A nanobody against the sulfur carrier subunit of molybdopterin synthase

A valine just ahead of the two terminal glycines is the landmark of this site on the molybdopterin synthase sulfur carrier subunit from Gammaproteobacteria. The binder is a nanobody of 121 residues, and both chains are numbered sequentially. Every structure and effect described here comes from computation, not measurement.

Target sequence: MIKVLFFAQVRELVGCDELSLPCDYASADALRAALSERGDKWALALESGKLLVAVNQTLVPLDTPLHDGDEVAFFPPVTGG

Starting nanobody: EVKLVESGGGLVQPGGSLRLSCAASGRISSIDLTGWYRQTPGKQRDLVAGIFGNGITIYGDSVKGRFTISRDNTKNTVYLQMNSLKPEDTAVYYCAAEIYDYSVDGLEDYWGQGTQVTVSS

Predicted complex (target, then binder):
Amino acid sequence: MIKVLFFAQVRELVGCDELSLPCDYASADALRAALSERGDKWALALESGKLLVAVNQTLVPLDTPLHDGDEVAFFPPVTGG
Amino acid sequence: EVKLVESGGGLVQPGGSLRLSCAASGRISSIDLTGWYRQTPGKQRDLVAGIFGNGITIYGDSVKGRFTISRDNTKNTVYLQMNSLKPEDTAVYYCAAEIYDYSVDGLEDYWGQGTQVTVSS
């Protein structure tokens, strides 16, 4: 099982703050793509060019492999400034 | 209006420590994501540490184990404790947050002014 967390605008768009899923995804990007299929707001929130990911509290590239027991957090970058 | 103010930067020798503070003021209901970013001239701002509303923290790979982000909710202040500093950590450090702002009835992105950290022998 993996634990998936959503924060900030990502959480607001998808309407939930966490999921518990089977570890059936090769990478954080595969997970992102699968979750995007849940609906239009999911696809918008998880658009690959606008998303940051942390695995086990470390900021990582989207292509980072996932393993059973991982905690995956999706959140947007802060923009502007 | 919502305002972020950084403090705590300065000049320090390699191996030294600094503690950065980011105080949020104004009419806010919640702070959902606060991050510390750093920037060297000619480069983009990089996220080095973040803390979410539920208290979960994240770190960039190059600072994990050396930097600690924390929050004092009674003061609306987020701290970055920087230990074992290296010359490569030299940068302007910015705090940034996504905050619900009652005056615009929505989530808005806010940045501080930046504080210089210089690690040099």
């Amino acid at each position: 099982m993996i634990k998936v967390l959503f924060f900030a605008q990502v959480r607001e768009l998808v309407g939930c703050d966490e999921l518990s899923l089977p570890c059936d995804y090769a990478s954080a990007d595969a997970l992102r793509a699968a979750l995007s299929e849940r609906g239009d707001k999911w696809a918008l929130a998880l658009e690959s060019g606008k998303l940051l990911v942390a695995v086990n509290q470390t900021l990582v590239p989207l292509d980072t492999p996932l393993h059973d027991g991982d905690e995956v957090a999706f959140f947007p970058p802060v923009t502007g400034g | 209006e919502v305002k972020l103010v950084e403090s705590g930067g300065g000049l320090v020798q390699p191996g030294g420590s600094l503690r950065l503070s980011c105080a949020a003021s104004g009419r806010i209901s919640s702070i959902d994501l606060t991050g510390w970013y750093r920037q060297t001239p000619g480069k983009q701002r990089d996220l080095v540490a973040g803390i979410f509303g539920n208290g979960i923290t994240i770190y960039g790979d190059s600072v994990k184990g050396r930097f600690t982000i924390s929050r004092d909710n009674t003061k609306n202040t987020v701290y970055l404790q920087m230990n074992s500093l290296k010359p490569e950590d030299t940068a302007v450090y910015y705090c940034a947050a996504e905050i619900y702002d009652y005056s615009v009835d929505g989530l808005e992105d806010y940045w501080g002014q930046g504080t210089q950290v210089t690690v040099s022998s």

That valine, target Val78, lies among binder Tyr37, Ala96, Asp109 and Trp111. The binder's CDR2 loop covers target Phe7 and Phe75 and pairs with the backbone of target Gln57 and Leu59. In CDR1, binder Asp32 forms a salt bridge with target Arg11. Each round alters the running best, initially this starting nanobody.

Round 1. For the variant with Glu98Tyr and Asp109Asn, predicted affinity is similar to that of the running best. In CDR3, binder Tyr98 trades a hydrogen bond to the backbone of target Gln9 for one to Glu12, and rests against target Ala8 and Gln9. Binder Asn109 still bonds to target Thr79, though no longer to its backbone. Gains and losses may cancel, and neither change is kept.

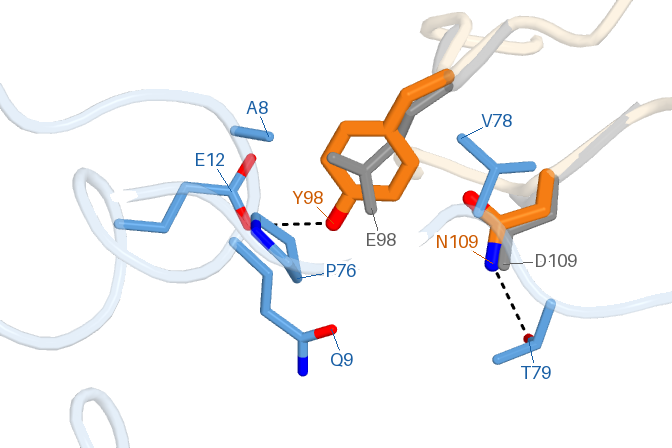
Glu98Tyr and Asp109Asn near target Gln9, Glu12 and Thr79, with old side chains gray, new ones orange and target residues blue. These views use one predicted model apiece and draw its polar contacts as dashes; the text goes by what most predictions agree on, which may be fewer bonds.

Round 2. It would seem that Phe52Trp with Asp109Ile leaves predicted affinity far lower. Binder Phe52 normally lies against target Phe7 and Phe75, while binder Asp109 bonds to target Thr79. Tryptophan may be too large, and the isoleucine side chain cannot hydrogen bond, but the variant cannot be placed reliably enough to tell. Both are discarded.

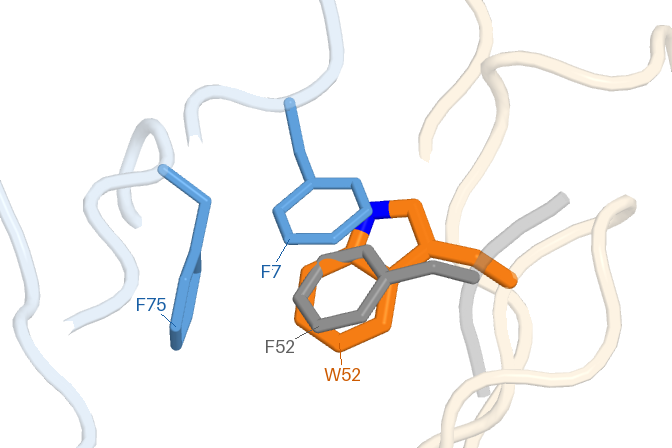
Phe52Trp beside target Phe7 and Phe75.

Round 3. The binder carrying Thr57Ile and Leu107Tyr is predicted to underperform the running best in binding. Binder Thr57 hydrogen bonds to target Gln57 through both backbone and side chain, whereas isoleucine only grazes it. Binder Tyr107 reaches target Glu12, but bonds to the target backbone at Gln9 and Gly80 disappear. The polar losses plausibly outweigh the new packing, and the pair is dropped.

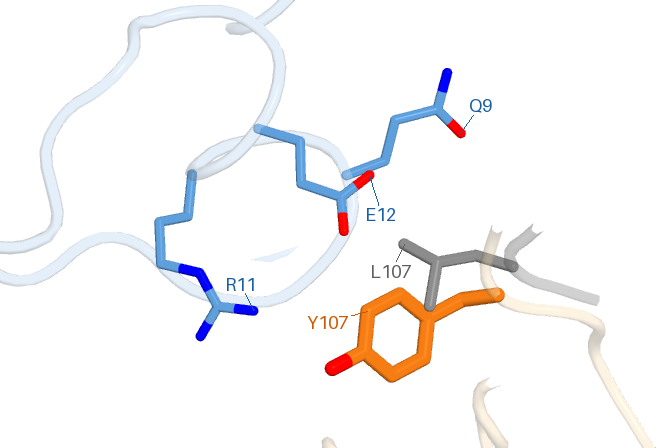
Leu107Tyr beside target Gln9, Arg11 and Glu12.

Round 4. With Asn54Met, Glu98Tyr and Asp109Phe, computed affinity is far below that of the running best. The original residues contact target Phe7, Gln9 and the Val78 region respectively, and their replacements yield no dependable complex. Since Tyr98 is tolerated in round 1, suspicion leans toward the other two changes, but none is retained.

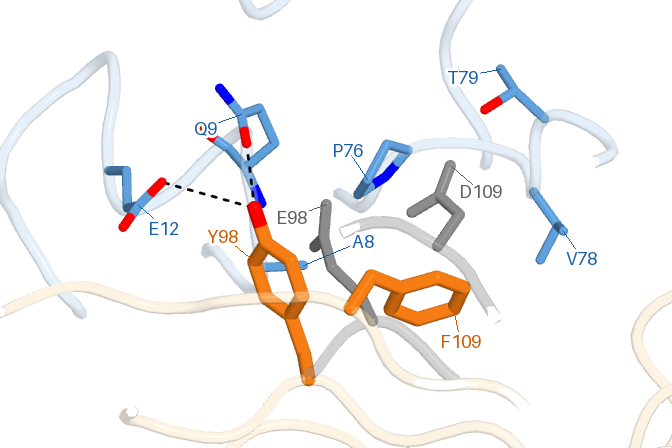
Glu98Tyr and Asp109Phe near target Gln9, Val78 and Thr79.

Round 5. Leu107Asp appears to leave predicted affinity where it was. Both side chains merely skim target Gln9. Binder Asp32 and Glu98 lose their bonds to the target backbone, and Asp32 comes near the like charge of target Glu12. These contacts do not explain the level outcome. Leucine stays.

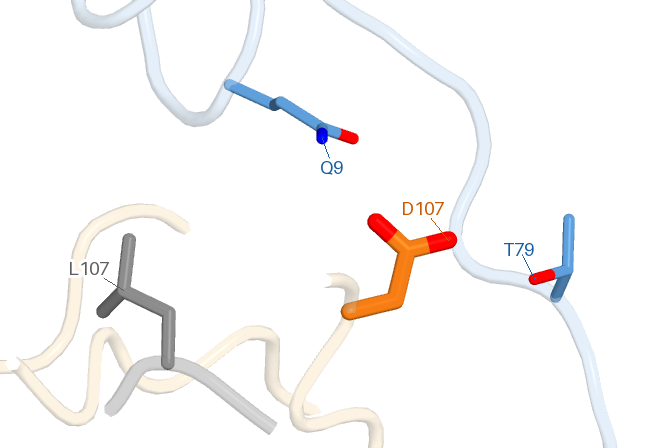
Leu107Asp near target Gln9 and Thr79, with the old binder laid onto the new pose.

Round 6. Carrying Ile99Ala, the binder matches the running best in modelled binding. Neither residue at this CDR3 position holds a lasting contact with the target, which probably explains the tolerance, although binder Trp111 loses its bond to target Gly80. The change is set aside.

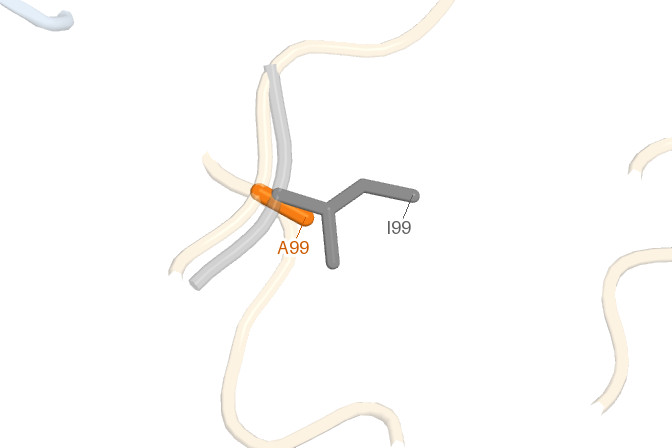
Ile99Ala, with no target residue close enough to be drawn.

Round 7. For the variant with Leu33Pro and Ile58Gln, expected affinity is far lower, and no credible binding geometry emerges. Binder Leu33 has only glancing contacts, but binder Ile58 sits against target Ala54, Gln57 and Phe75. Glutamine would bring a polar amide to that largely nonpolar patch, and proline could distort the CDR1 backbone. Either might be responsible, and both are rejected.

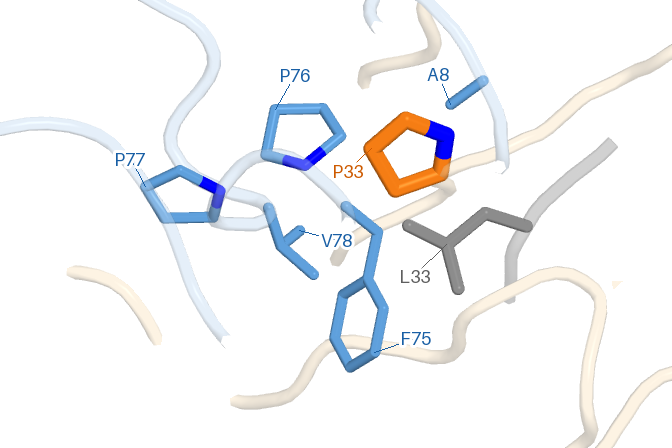
Leu33Pro near target Ala8, Phe75 and Val78.

Round 8. It would seem that Ile56Thr leaves computed affinity about the same. Binder Ile56 hovers at the edge of target Leu5, Phe7 and Gln57, while threonine settles against Phe7. This contact brings no evident benefit, so the starting design remains the running best.

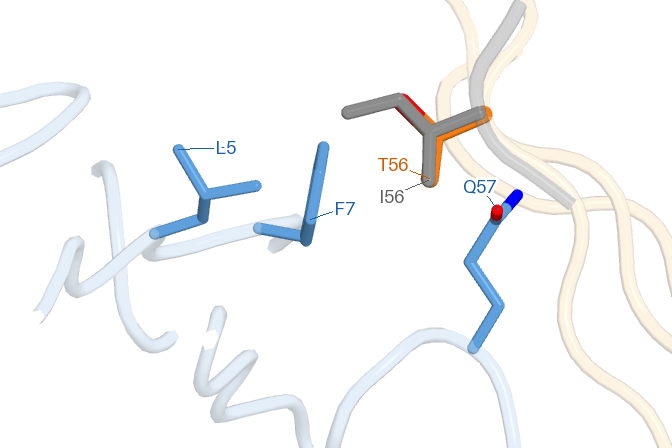
Ile56Thr beside target Leu5, Phe7 and Gln57.

Round 9. The binder carrying Leu33Phe and Asp105Gly is predicted to outperform the running best in binding by a wide margin. Where leucine only brushes the target, binder Phe33 presses against target Val78. Binder Glu98 joins it there, giving up its bond to target Gln9, and binder Asn54 leaves target Phe7. Fuller enclosure of the valine is an attractive explanation. Yet binder position 105, without a stable contact before or after, could contribute through the shape of CDR3. Both changes are carried forward.

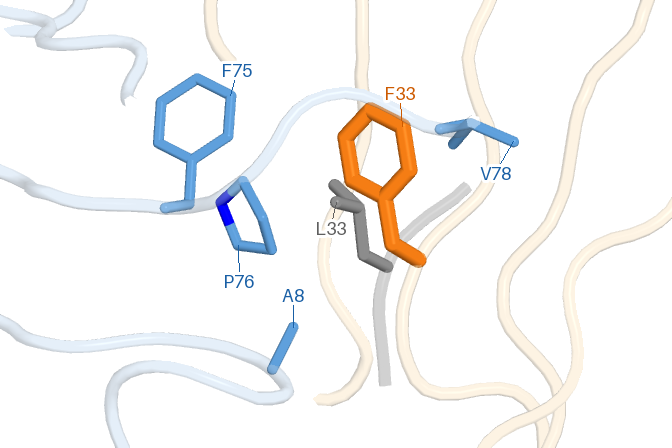
Leu33Phe near target Ala8, Phe75, Pro76 and Val78.

Round 10. With Tyr59Phe, predicted affinity is similar to that of the new running best. Either binder residue pairs its backbone with that of target Gln57 and Leu59, so the hydroxyl appears dispensable. Tyrosine remains.

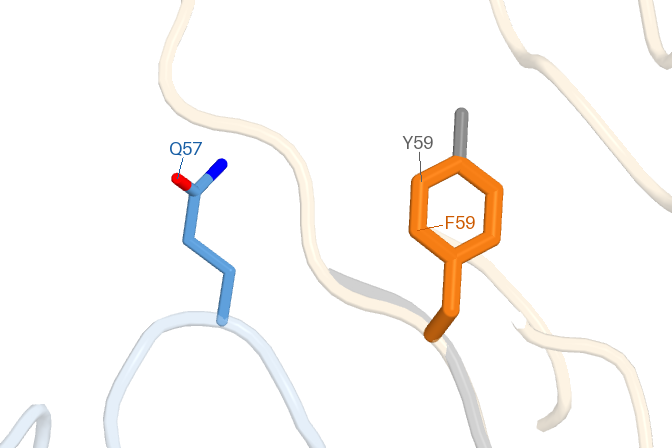
Tyr59Phe beside target Gln57.

Round 11. Together, Phe33Met, Glu98Leu and Leu107Asp seem to leave modelled affinity where it was. Binder Met33 meets target Phe75 instead of Val78, binder Leu98 covers target Ala8, Pro76 and Val78, and binder Asp107 hydrogen bonds to target Gln9. Binder Tyr100 and Tyr102 also engage target Gln9 and Glu12. However, target Val78 loses its hydrogen bond from binder Tyr37 and its packing with binder Ala96. Contact looks redistributed more than improved, and the changes are not adopted.

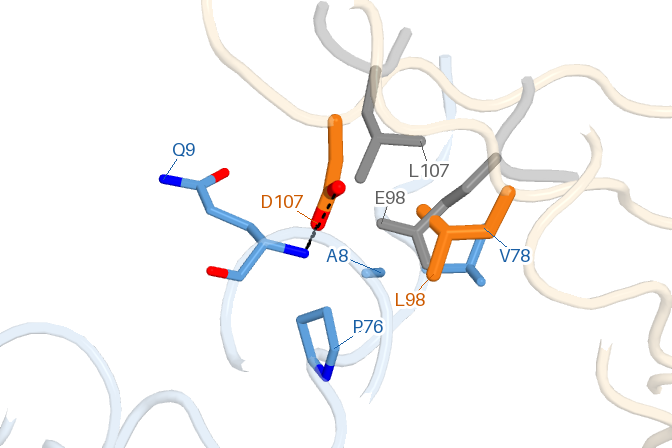
Glu98Leu and Leu107Asp near target Ala8, Gln9, Pro76 and Val78.

Round 12. Carrying Phe52Tyr and Glu98Asp, the binder falls far short of the running best in predicted binding. No trustworthy complex is obtained. A hydroxyl at binder position 52 may be hard to accommodate against target Phe7 and Phe75, and the shorter aspartate may fail to reach target Val78. Neither change survives.

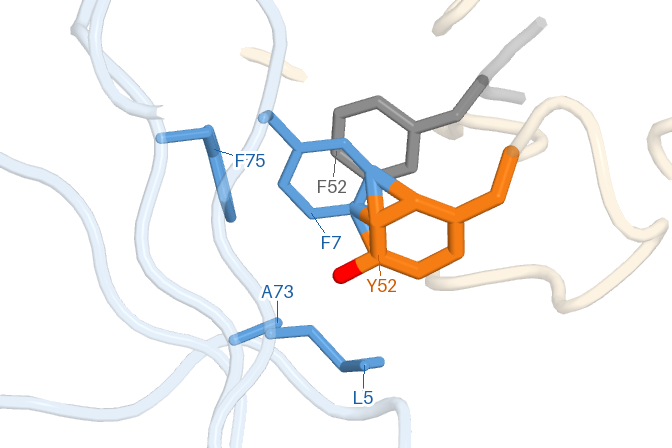
Phe52Tyr near target Leu5, Phe7, Ala73 and Phe75.

Round 13. For the variant with Asp32Glu, Ile56Met and Ile58Val, computed affinity is higher. Binder Glu32 keeps the salt bridge to target Arg11 but not the bond to the backbone of Ala8. The long, flexible binder Met56 lies against target Phe7 and Gln57, which isoleucine scarcely reaches. Binder Val58 exchanges target Phe75 for Ala54 while retaining Gln57 and Leu59. A closer fit of CDR2 is plausible, although no change is tested alone. All three enter the running best.

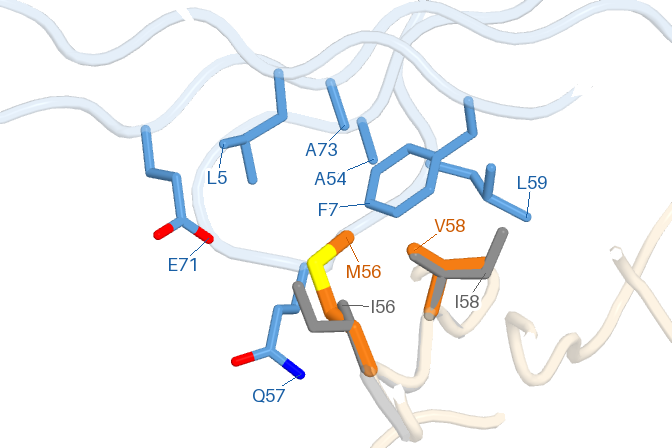
Ile58Val and Ile56Met near target Phe7, Ala54, Gln57 and Leu59.

Round 14. It would seem that Phe33Tyr, Phe52Pro and Ala96Gly leave predicted affinity lower. Binder Tyr33 adds hydrogen bonds to the target backbone at Pro76 and Val78, and binder Pro52 still meets target Phe7 and Phe75. But binder Gly96 and Glu98 lose their packing against target Val78, binder Leu107 leaves target Ala8, and the salt bridge to target Arg11 breaks. The new bonds apparently do not repay these losses, and the set is dropped.

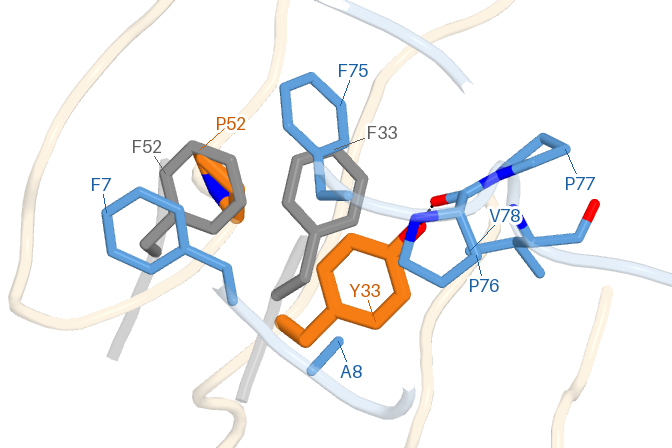
Phe33Tyr and Phe52Pro near target Phe7, Phe75, Pro76 and Val78.

Round 15. The binder carrying Val58Tyr and Tyr59Met greatly underperforms the running best in modelled binding. Binder Met59 preserves the backbone pairing, and binder Tyr58 extends its reach to target Phe7, Ala73 and Phe75. Meanwhile, target Gln57 loses packing from binder Met56 and a hydrogen bond from binder Thr57. The large ring may displace its neighbors, so wider contact need not mean better fit. Neither change is kept.

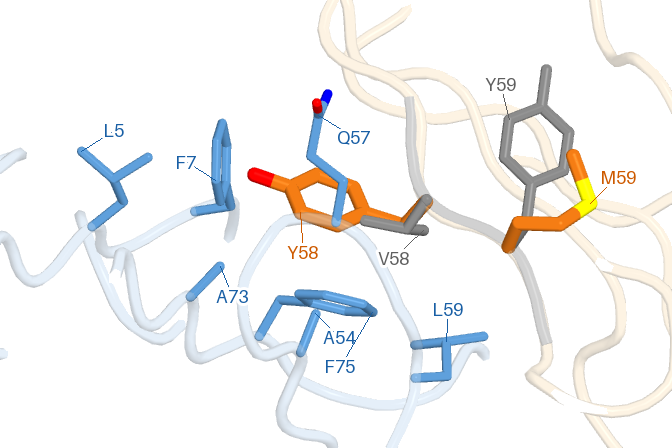
Val58Tyr and Tyr59Met near target Phe7, Ala54, Gln57, Leu59 and Phe75.

Round 16. With Leu107Lys, expected affinity is similar to that of the running best. Lysine replaces packing against target Ala8 and Gln9 with a salt bridge to target Glu12. Binder Glu32 gains contact with target Ala8, while binder Glu98 leaves target Val78. Charge pairs at an interface rim compete with water, which may limit the return. Leucine is retained.

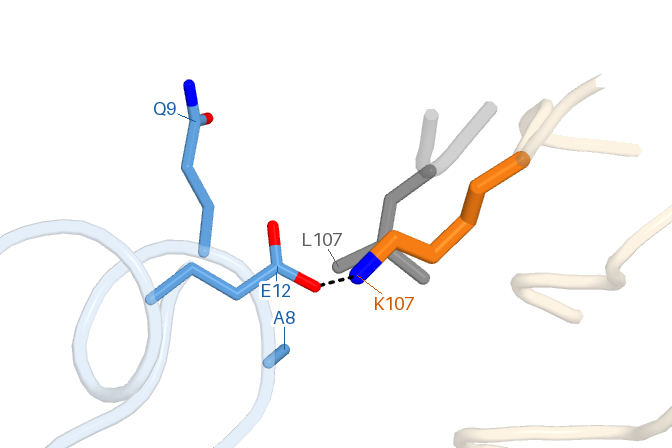
Leu107Lys beside target Ala8, Gln9 and Glu12.

Round 17. Asp109Gly appears to leave predicted affinity higher. Aspartate rests on target Val78 and hydrogen bonds to target Thr79, whereas glycine hardly meets either. Binder Glu98 now bonds to the backbone of Thr79, and binder Leu107 releases target Gln9. Removing the side chain may let CDR3 settle around the target's tail. Loss of charge alone is a less convincing reason, since the variants with neutral Asn, Ile or Phe here show no gain, although each carries other changes. Glycine is adopted.

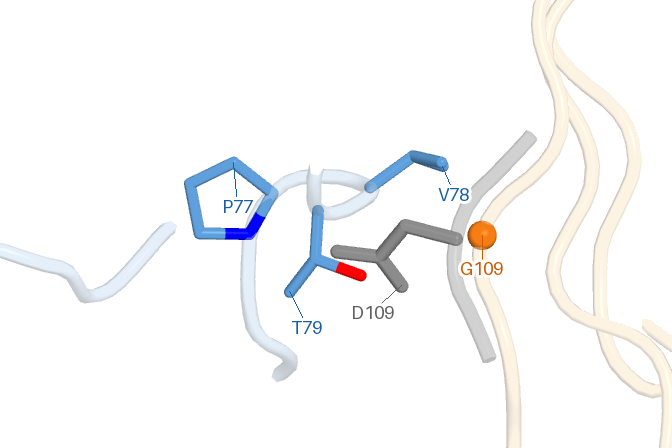
Asp109Gly beside target Pro77, Val78 and Thr79.

The overall best design combines Asp32Glu, Leu33Phe, Ile56Met, Ile58Val, Asp105Gly and Asp109Gly. Its interface is modelled with confidence, and it is predicted to bind far better than the starting nanobody.

Final sequence: EVKLVESGGGLVQPGGSLRLSCAASGRISSIEFTGWYRQTPGKQRDLVAGIFGNGMTVYGDSVKGRFTISRDNTKNTVYLQMNSLKPEDTAVYYCAAEIYDYSVGGLEGYWGQGTQVTVSS

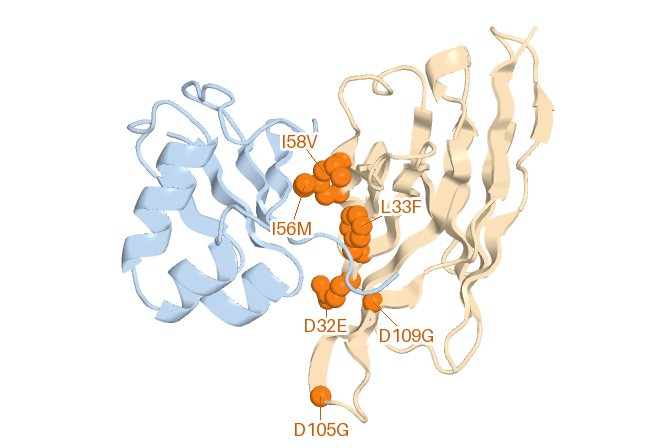
The whole final complex, with the target pale blue, the binder pale orange and side chains that differ from the start as orange spheres.

The predictions favor a binder that encloses target Val78, using Phe33, Tyr37, Ala96, Glu98 and Trp111, and that offers hydrogen bonds to the backbone of the target's tail. Nearby, they favor glycine at binder position 109, and the glycine at 105 shares in a gain with Phe33. The target surface of Phe7, Ala54, Leu59 and Phe75 is best served by nonpolar binder side chains: phenylalanine at 52, methionine at 56 and a compact valine at 58. The favored polar contacts are binder Thr57 with target Gln57, backbone pairing at binder position 59, and an acid at binder position 32 facing target Arg11. Single changes at binder positions 99 and 107 make little difference.

The changes to avoid are inferred from combinations, so each carries some doubt. The predictions disfavor binders that replace Phe52, put glutamine or tyrosine at 58, place proline at 33, lose the hydrogen bonds of Thr57, trim Ala96 to glycine, or bring a bulky hydrophobic side chain to 109.